Researcher: The target is the plasmid stabilization system protein ParE from Bacteroidota.

Target sequence: MRKVNWTIEAEEQYLKTIAFWIENNKSTSYSEKIIEEVIYTESLLIENPLIGIIVENTNNEVRRVLVLKNYSLYYRLDSDVIEIISFWANKMNPKDLNI

Starting minibinder: NEEEEEEEEEEITIYKLPRLLKISAYAIGLILEKIEEVIEELEEDDDDDDKIEEIFLLIKLLAHLIKIYKRIVKKLKAAIQ

The two are predicted to dock like this:
């Protein structure tokens, strides 16, 4: 069975996003939706890790899937390990994305 | 100089993990504060089904954040061994 691992950078991005929306909205509702969609996306990747779109200029090593409309999970495959390397807001400047 | 560079990279990684624990603990704290608020509201009107459902959702969110916290602790233990 495939495993999902998160890099330190991806965990930080994900946690900061969760905390940001709770503080900004004074509500947990949007962060709950993000978490539900991330958990669901992890299960999809375990079943079929090739569903993500190949990211250009990454030597075909990095893929991405959407989380809601506003975020992407960037990941790579290493044998049976799916490694999440970034959780990134789609409207942020892609030059700041480190993949 | 390679030994100095490797030591500096290890220091940065070790520092980053405690910061990540602080971020996850902060997020957990925000959820706990929200749970307390909803419980106080239920004490005033104890048959509000929407508030009861909100508590169940907050507990699920809390459980998820605790799993993330545990992953970070595991990585930190590995880094200091």
């Amino acid at each position: 069975m495939r495993k999902v691992n998160w890099t330190i950078e991806a965990e930080e991005q994900y946690l900061k996003t969760i905390a940001f929306w709770i503080e900004n909205n004074k509500s947990t509702s949007y962060s709950e939706k993000i978490i539900e969609e991330v958990i669901y996306t992890e299960s999809l990747l375990i079943e079929n890790p090739l569903i993500g779109i190949i990211v250009e200029n990454t030597n075909n090593e990095v893929r991405r899937v959407l989380v809601l409309k506003n975020y992407s999970l960037y990941y790579r495959l290493d044998s049976d390990v799916i490694e999440i390397i970034s959780f990134w807001a789609n409207k942020m400047n892609p030059k700041d994305l480190n993949i | 100089n390679e030994e100095e560079e490797e030591e500096e990279e290890e220091e940065i990684t070790i520092y980053k993990l405690p910061r990540l624990l602080k971020i996850s603990a902060y997020a957990i704290g925000l959820i706990l504060e929200k749970i307390e608020e909803v419980i106080e509201e239920l004490e005033e009107d104890d048959d509000d089904d929407d508030k009861i459902e909100e508590i169940f959702l907050l507990i699920k969110l809390l459980a998820h954040l605790i799993k993330i916290y545990k992953r970070i602790v595991k990585k930190l233990k590995a880094a200091i061994q």

All structures and binding effects here are predicted by a model, not measured in experiments.

What happens in the first trial, R71Y in the binder?

Modeller: The modelled interface deteriorates. R71, on the binder's second helix, forms a salt bridge with target E11, and with tyrosine there is no reliable binding pose. A neutral ring cannot pair charges with a glutamate, which may account for the loss. The starting design remains the incumbent, the best so far.

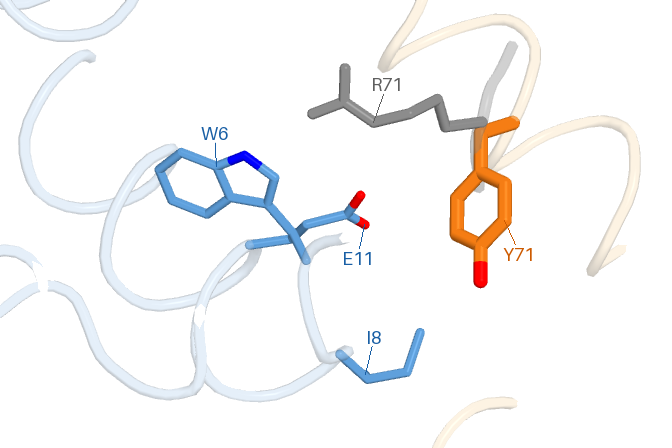
R71Y near target W6, I8 and E11, with the old side chain gray, the new one orange and target residues blue. These views use one predicted model apiece and draw its polar contacts as dashes; the discussion ignores those that don't recur across predictions.

Researcher: What about H64V?

Modeller: This replacement makes the modelled interface deteriorate. Binder H64, also on the second helix, hydrogen-bonds to target Y14 and rests against Y14, I35 and I39. The variant's placement is uncertain, but valine is shorter and has no polar group, so it probably gives up both reach and the hydrogen bond.

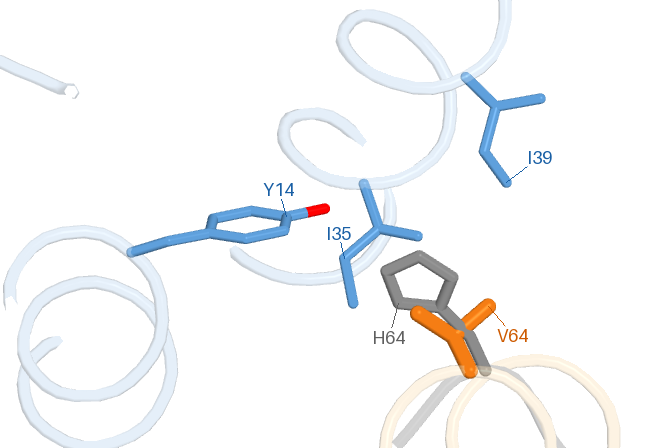
H64V with target Y14, I35 and I39.

Researcher: How does K16E fare?

Modeller: The modelled interface holds level. Binder K16, on the first helix, lies against target I8 and forms a salt bridge with target E12. Glutamate loses the bridge and only grazes I8, while binder Y26 picks up target A19. That bridge appears dispensable, but with no net gain the incumbent keeps its lysine.

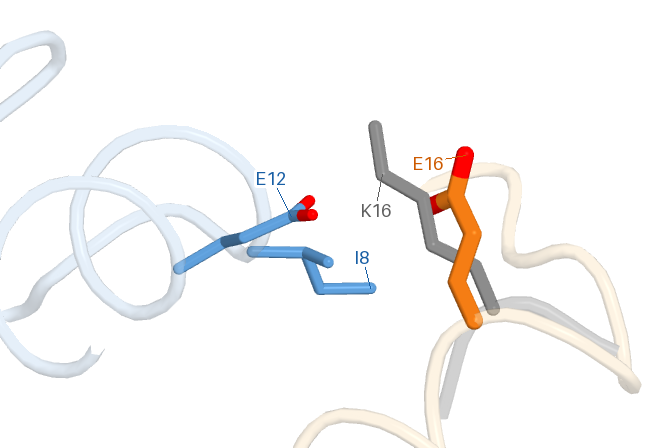
K16E beside target I8 and E12.

Researcher: And R71H?

Modeller: The modelled interface deteriorates, and the binder has no dependable position. Histidine is shorter than arginine and mostly uncharged at neutral pH, so it is unlikely to sustain the salt bridge to target E11.

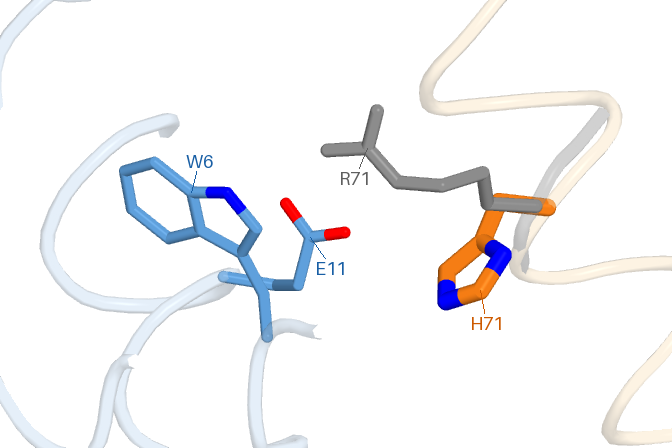
R71H laid onto the earlier design's pose, with target W6 and E11.

Researcher: What does A27G do?

Modeller: With glycine, the modelled interface deteriorates. Binder A27 has no steady contact with the target, so contacts don't explain why the pose becomes uncertain. Alanine favors helices whereas glycine loosens them, so the first helix may simply be less stable.

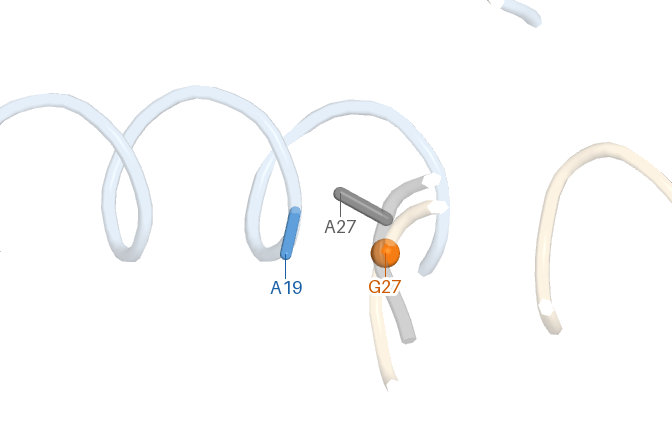
A27G near target A19.

Researcher: What comes of L65Q?

Modeller: The modelled interface deteriorates. Binder L65, on the second helix, nestles against target I18, and the glutamine variant cannot be placed with confidence. A polar amide is presumably a poor partner for that hydrophobic side chain.

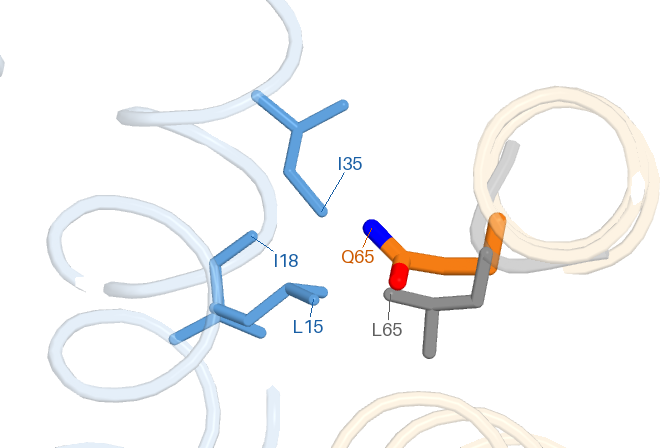
L65Q with target L15, I18 and I35.

Researcher: How about R71G?

Modeller: Again the modelled interface deteriorates, leaving no trustworthy pose. Glycine removes the side chain that reaches target E11 and may also loosen the helix. This trial cannot separate those effects.

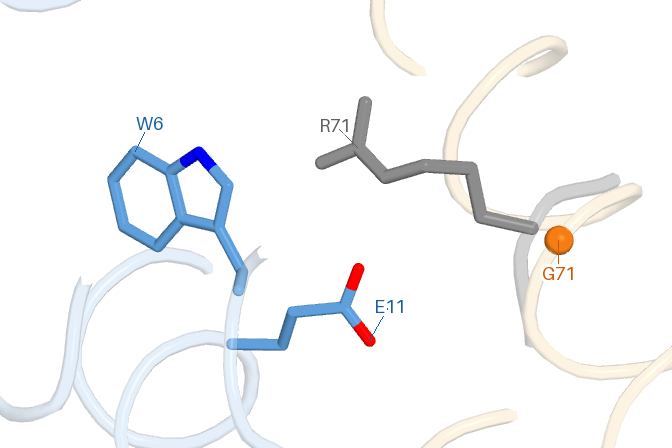
R71G near target W6 and E11.

Researcher: What is the result of R19K?

Modeller: The modelled interface improves. Binder R19, on the first helix, forms a salt bridge with target E12 but also sits near the like charge of target K16. Lysine merely brushes E12, while binder L20 gains contact with target I8 and binder Y26 with target A19. Perhaps the slimmer side chain lets the helix settle better, though the contacts don't establish that. R19K is carried forward in the new incumbent.

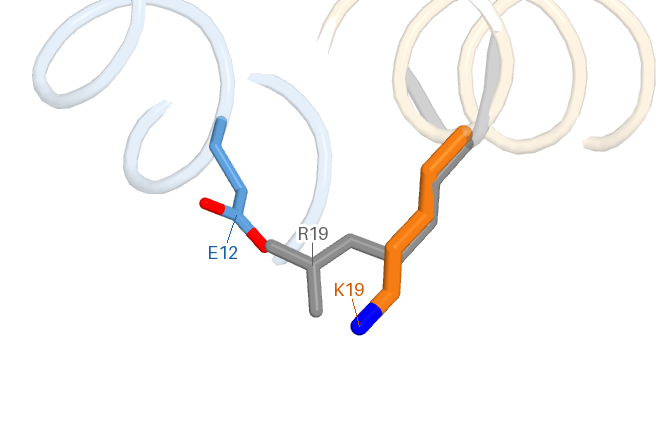
R19K beside target E12.

Researcher: On that background, what does L65D do?

Modeller: The modelled interface deteriorates sharply. Leucine's contact with target I18 gives way to an unresolved pose. Aspartate is short and charged, and keeping a charge away from water is costly. Together with the glutamine result, this suggests the position needs a hydrophobic side chain.

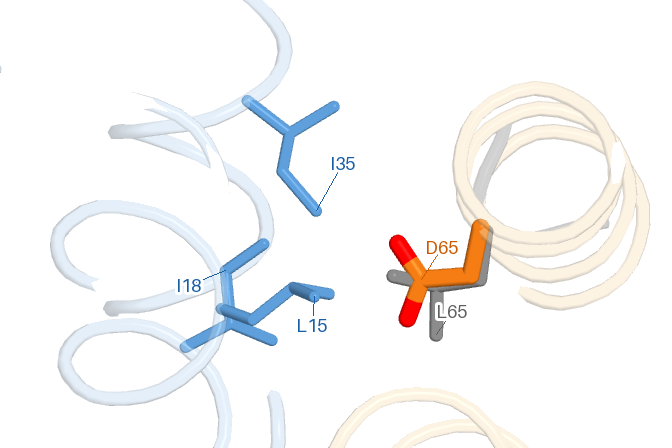
L65D with target L15, I18 and I35.

Researcher: And K67A?

Modeller: The modelled interface is essentially unchanged. Neither lysine nor alanine at this position on the binder's second helix touches the target consistently, and both suit a helix, which probably explains the tolerance. The incumbent retains K67.

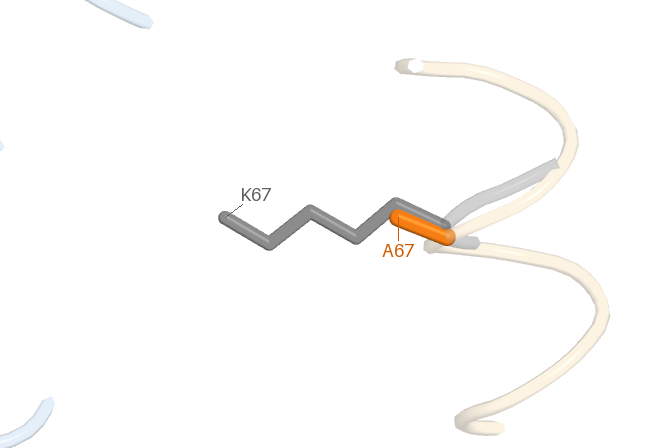
K67A, with no target residue close enough to be drawn.

Researcher: What happens with L20K?

Modeller: There is a large deterioration in the modelled interface. Binder L20, on the first helix, fits among target I8, E11, E12 and L15, while the lysine variant finds no convincing pose. The glutamates might seem to invite a positive charge, but the site probably favors compact nonpolar packing against I8, L15 and the carbon portions of those acids.

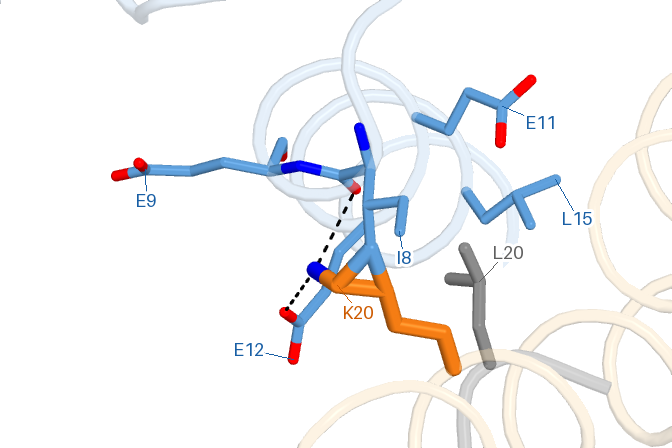
L20K among target I8, E9, E11, E12 and L15.

Researcher: How does R71K turn out?

Modeller: The modelled interface deteriorates, and the pose is uncertain even though the positive charge remains. With tyrosine, histidine and glycine also faring worse, I infer that the bridge to target E11 depends on arginine's longer reach or its flat guanidinium group, which can donate several hydrogen bonds.

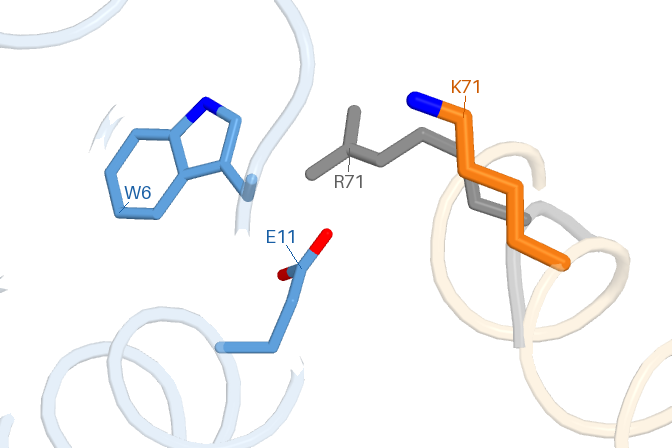
R71K near target W6 and E11.

Researcher: What about S24F?

Modeller: It causes the modelled interface to deteriorate. Binder S24, on the first helix, sits against target L15, and the variant has no reliable placement. Phenylalanine is chemically a reasonable partner for leucine, but a gap that fits serine probably cannot hold a ring.

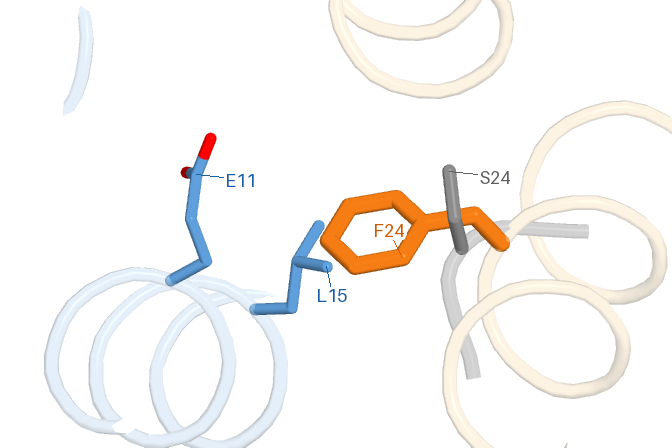
S24F laid onto the earlier design's pose, with target E11 and L15.

Researcher: What follows from K75Y?

Modeller: The modelled interface deteriorates. Binder K75, late in the second helix, hydrogen-bonds to the backbone of target W6 and leans on target I8. Tyrosine leaves the binding arrangement in doubt, possibly because its rigid ring cannot position a donor as lysine's flexible chain does.

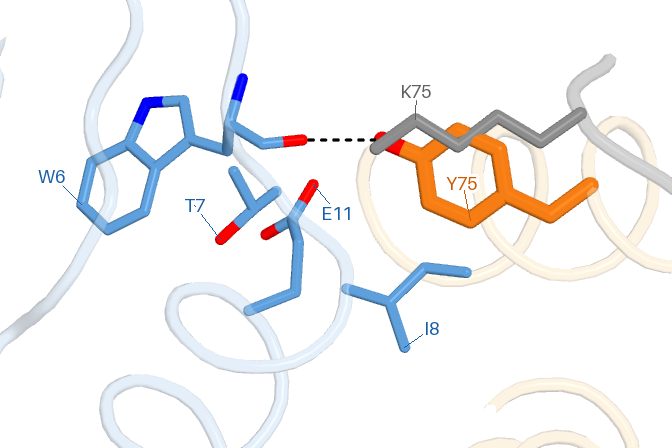
K75Y with target W6, T7, I8 and E11.

Researcher: And L20F?

Modeller: Here the modelled interface deteriorates greatly, with no credible pose. Phenylalanine is hydrophobic like leucine, so that property alone seems insufficient. Its broad, flat ring may not fit among target I8, E11, E12 and L15.

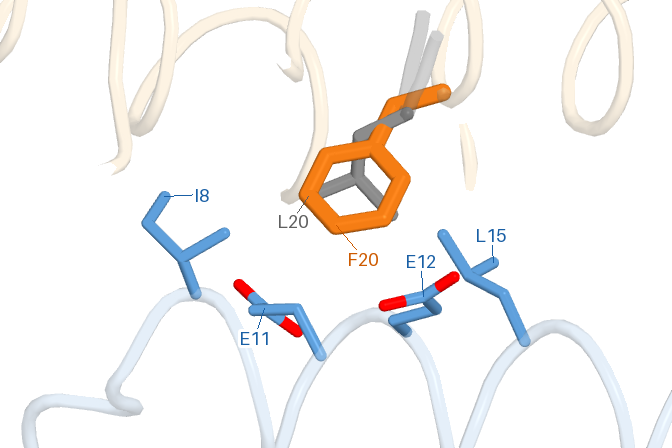
L20F laid onto the earlier design's pose, with target I8, E11, E12 and L15.

Researcher: What does L20Y give?

Modeller: The modelled interface again deteriorates steeply, and the binder cannot be reliably positioned. Tyrosine's hydroxyl could in principle bond to target E11 or E12, but it brings no rescue. Lysine and both rings extend farther than leucine, which suggests a site with little spare room.

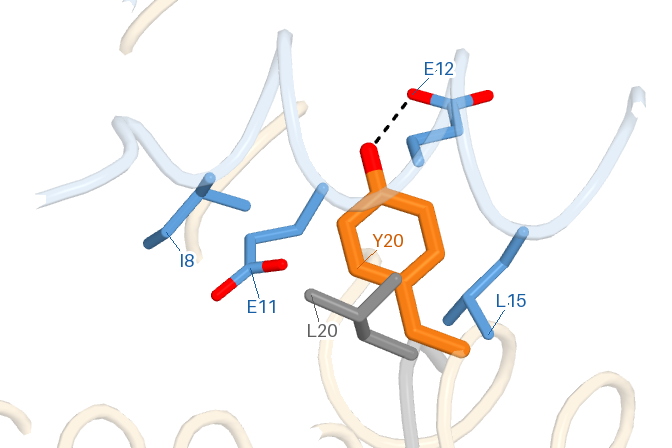
L20Y among target I8, E11, E12 and L15.

Researcher: How does Y26F do?

Modeller: The modelled interface deteriorates. Binder Y26, on the first helix, lies against target A19 and E23 and hydrogen-bonds to E23. Phenylalanine keeps the packing but loses the bond. The hydroxyl therefore seems to contribute something that the smaller, bare ring does not replace.

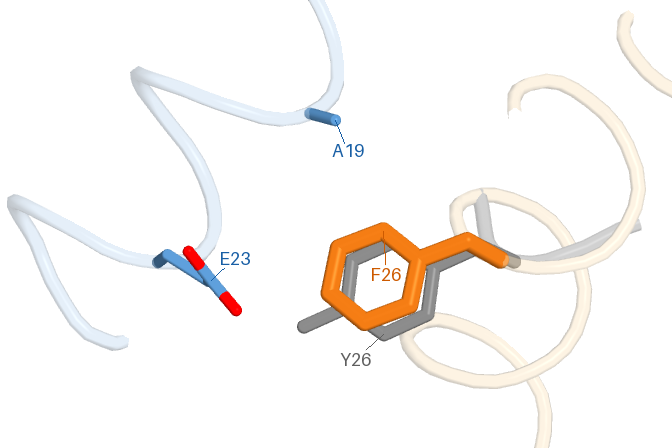
Y26F with target A19 and E23.

Researcher: What is the outcome of L30V?

Modeller: The modelled interface improves greatly. Binder L30, on the first helix, touches target I22, and valine reaches target T28 as well. Binder Y26 gains target I22, and binder K16 adds packing against target E12.

There are apparent costs: binder L20 loses target I8 and E11, binder I31 loses target T28, and binder E54 approaches the like charge of target E32. Such widespread changes suggest that the shorter side chain lets the binder reseat itself, though no single contact explains the size of the gain. L30V joins R19K in the incumbent.

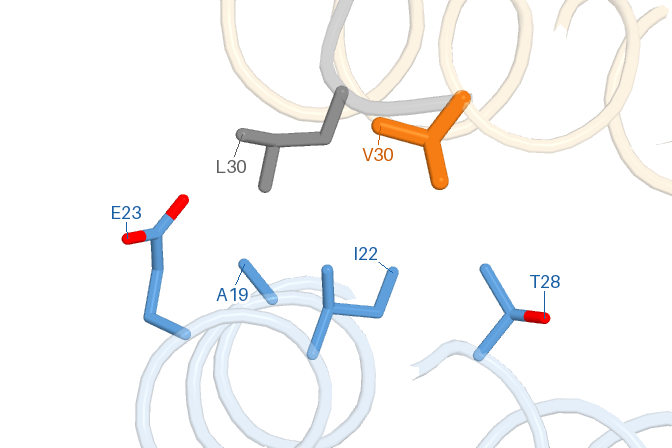
L30V with target A19, I22, E23 and T28.

Researcher: What happens with Y26W?

Modeller: The modelled interface stays about the same. Tryptophan keeps tyrosine's packing against target A19, I22 and E23 but lacks the hydrogen bond to E23. Binder R71 gains target W6, while binder V30 loses target T28. So the hydrogen bond is not essential here. The larger ring may compensate where phenylalanine cannot, although that comparison spans different incumbents. Y26 stays.

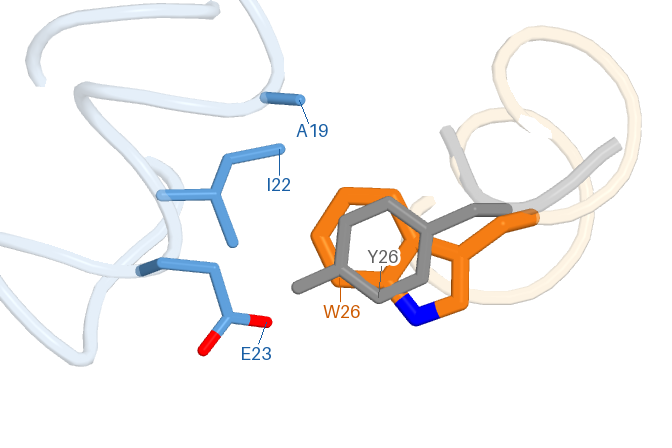
Y26W with target A19, I22 and E23.

Researcher: Which design is best overall?

Modeller: The one carrying R19K/L30V, whose modelled interface is confidently placed and much improved over the start.

Final sequence: NEEEEEEEEEEITIYKLPKLLKISAYAIGVILEKIEEVIEELEEDDDDDDKIEEIFLLIKLLAHLIKIYKRIVKKLKAAIQ

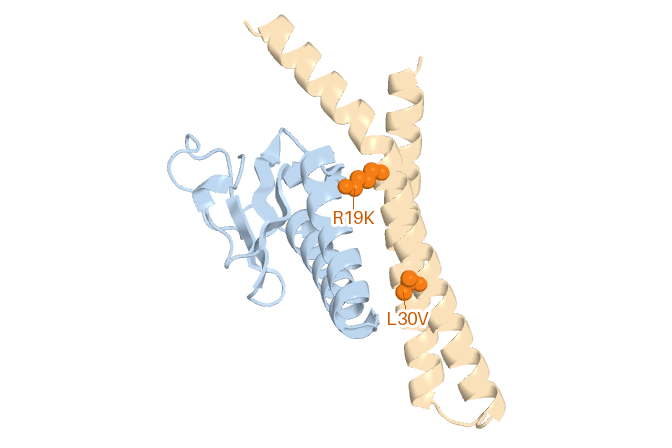
The whole final complex, with the target pale blue, the binder pale orange and the side chains that differ from the start as orange spheres.

Researcher: What does this target want from a binder?

Modeller: The predictions favor a close fit of both binder helices against a largely helical target surface. On the first helix, they favor leucine at 20, beside target E12, and a small residue such as serine at 24, against target L15. Valine is preferred to leucine at 30, against target I22 and T28. Position 26 takes tyrosine or tryptophan across target A19, I22 and E23. Lysine is preferred to arginine at 19, although it remains near target K16 in the final model.

On the second helix, they favor histidine at 64, which combines packing with a hydrogen bond to target Y14. Position 65 suits hydrophobic leucine, which meets target I18 initially and I35 in the final design. Arginine at 71 pairs with target E11, and lysine at 75 reaches the backbone of target W6. Binder I23, L61 and I68 add nonpolar contacts, but no trial tests them.

The predictions disfavor lysine or aromatic rings at binder position 20, bulk at 24, phenylalanine at 26, glycine at 27, polar or charged residues at 65, and every replacement tried at 64, 71 and 75. Positions 16 and 67 look more forgiving. Salt bridges are not equally valuable: those from binder positions 16 and 19 to target E12 appear expendable, whereas the predictions consistently favor keeping the arginine that meets target E11.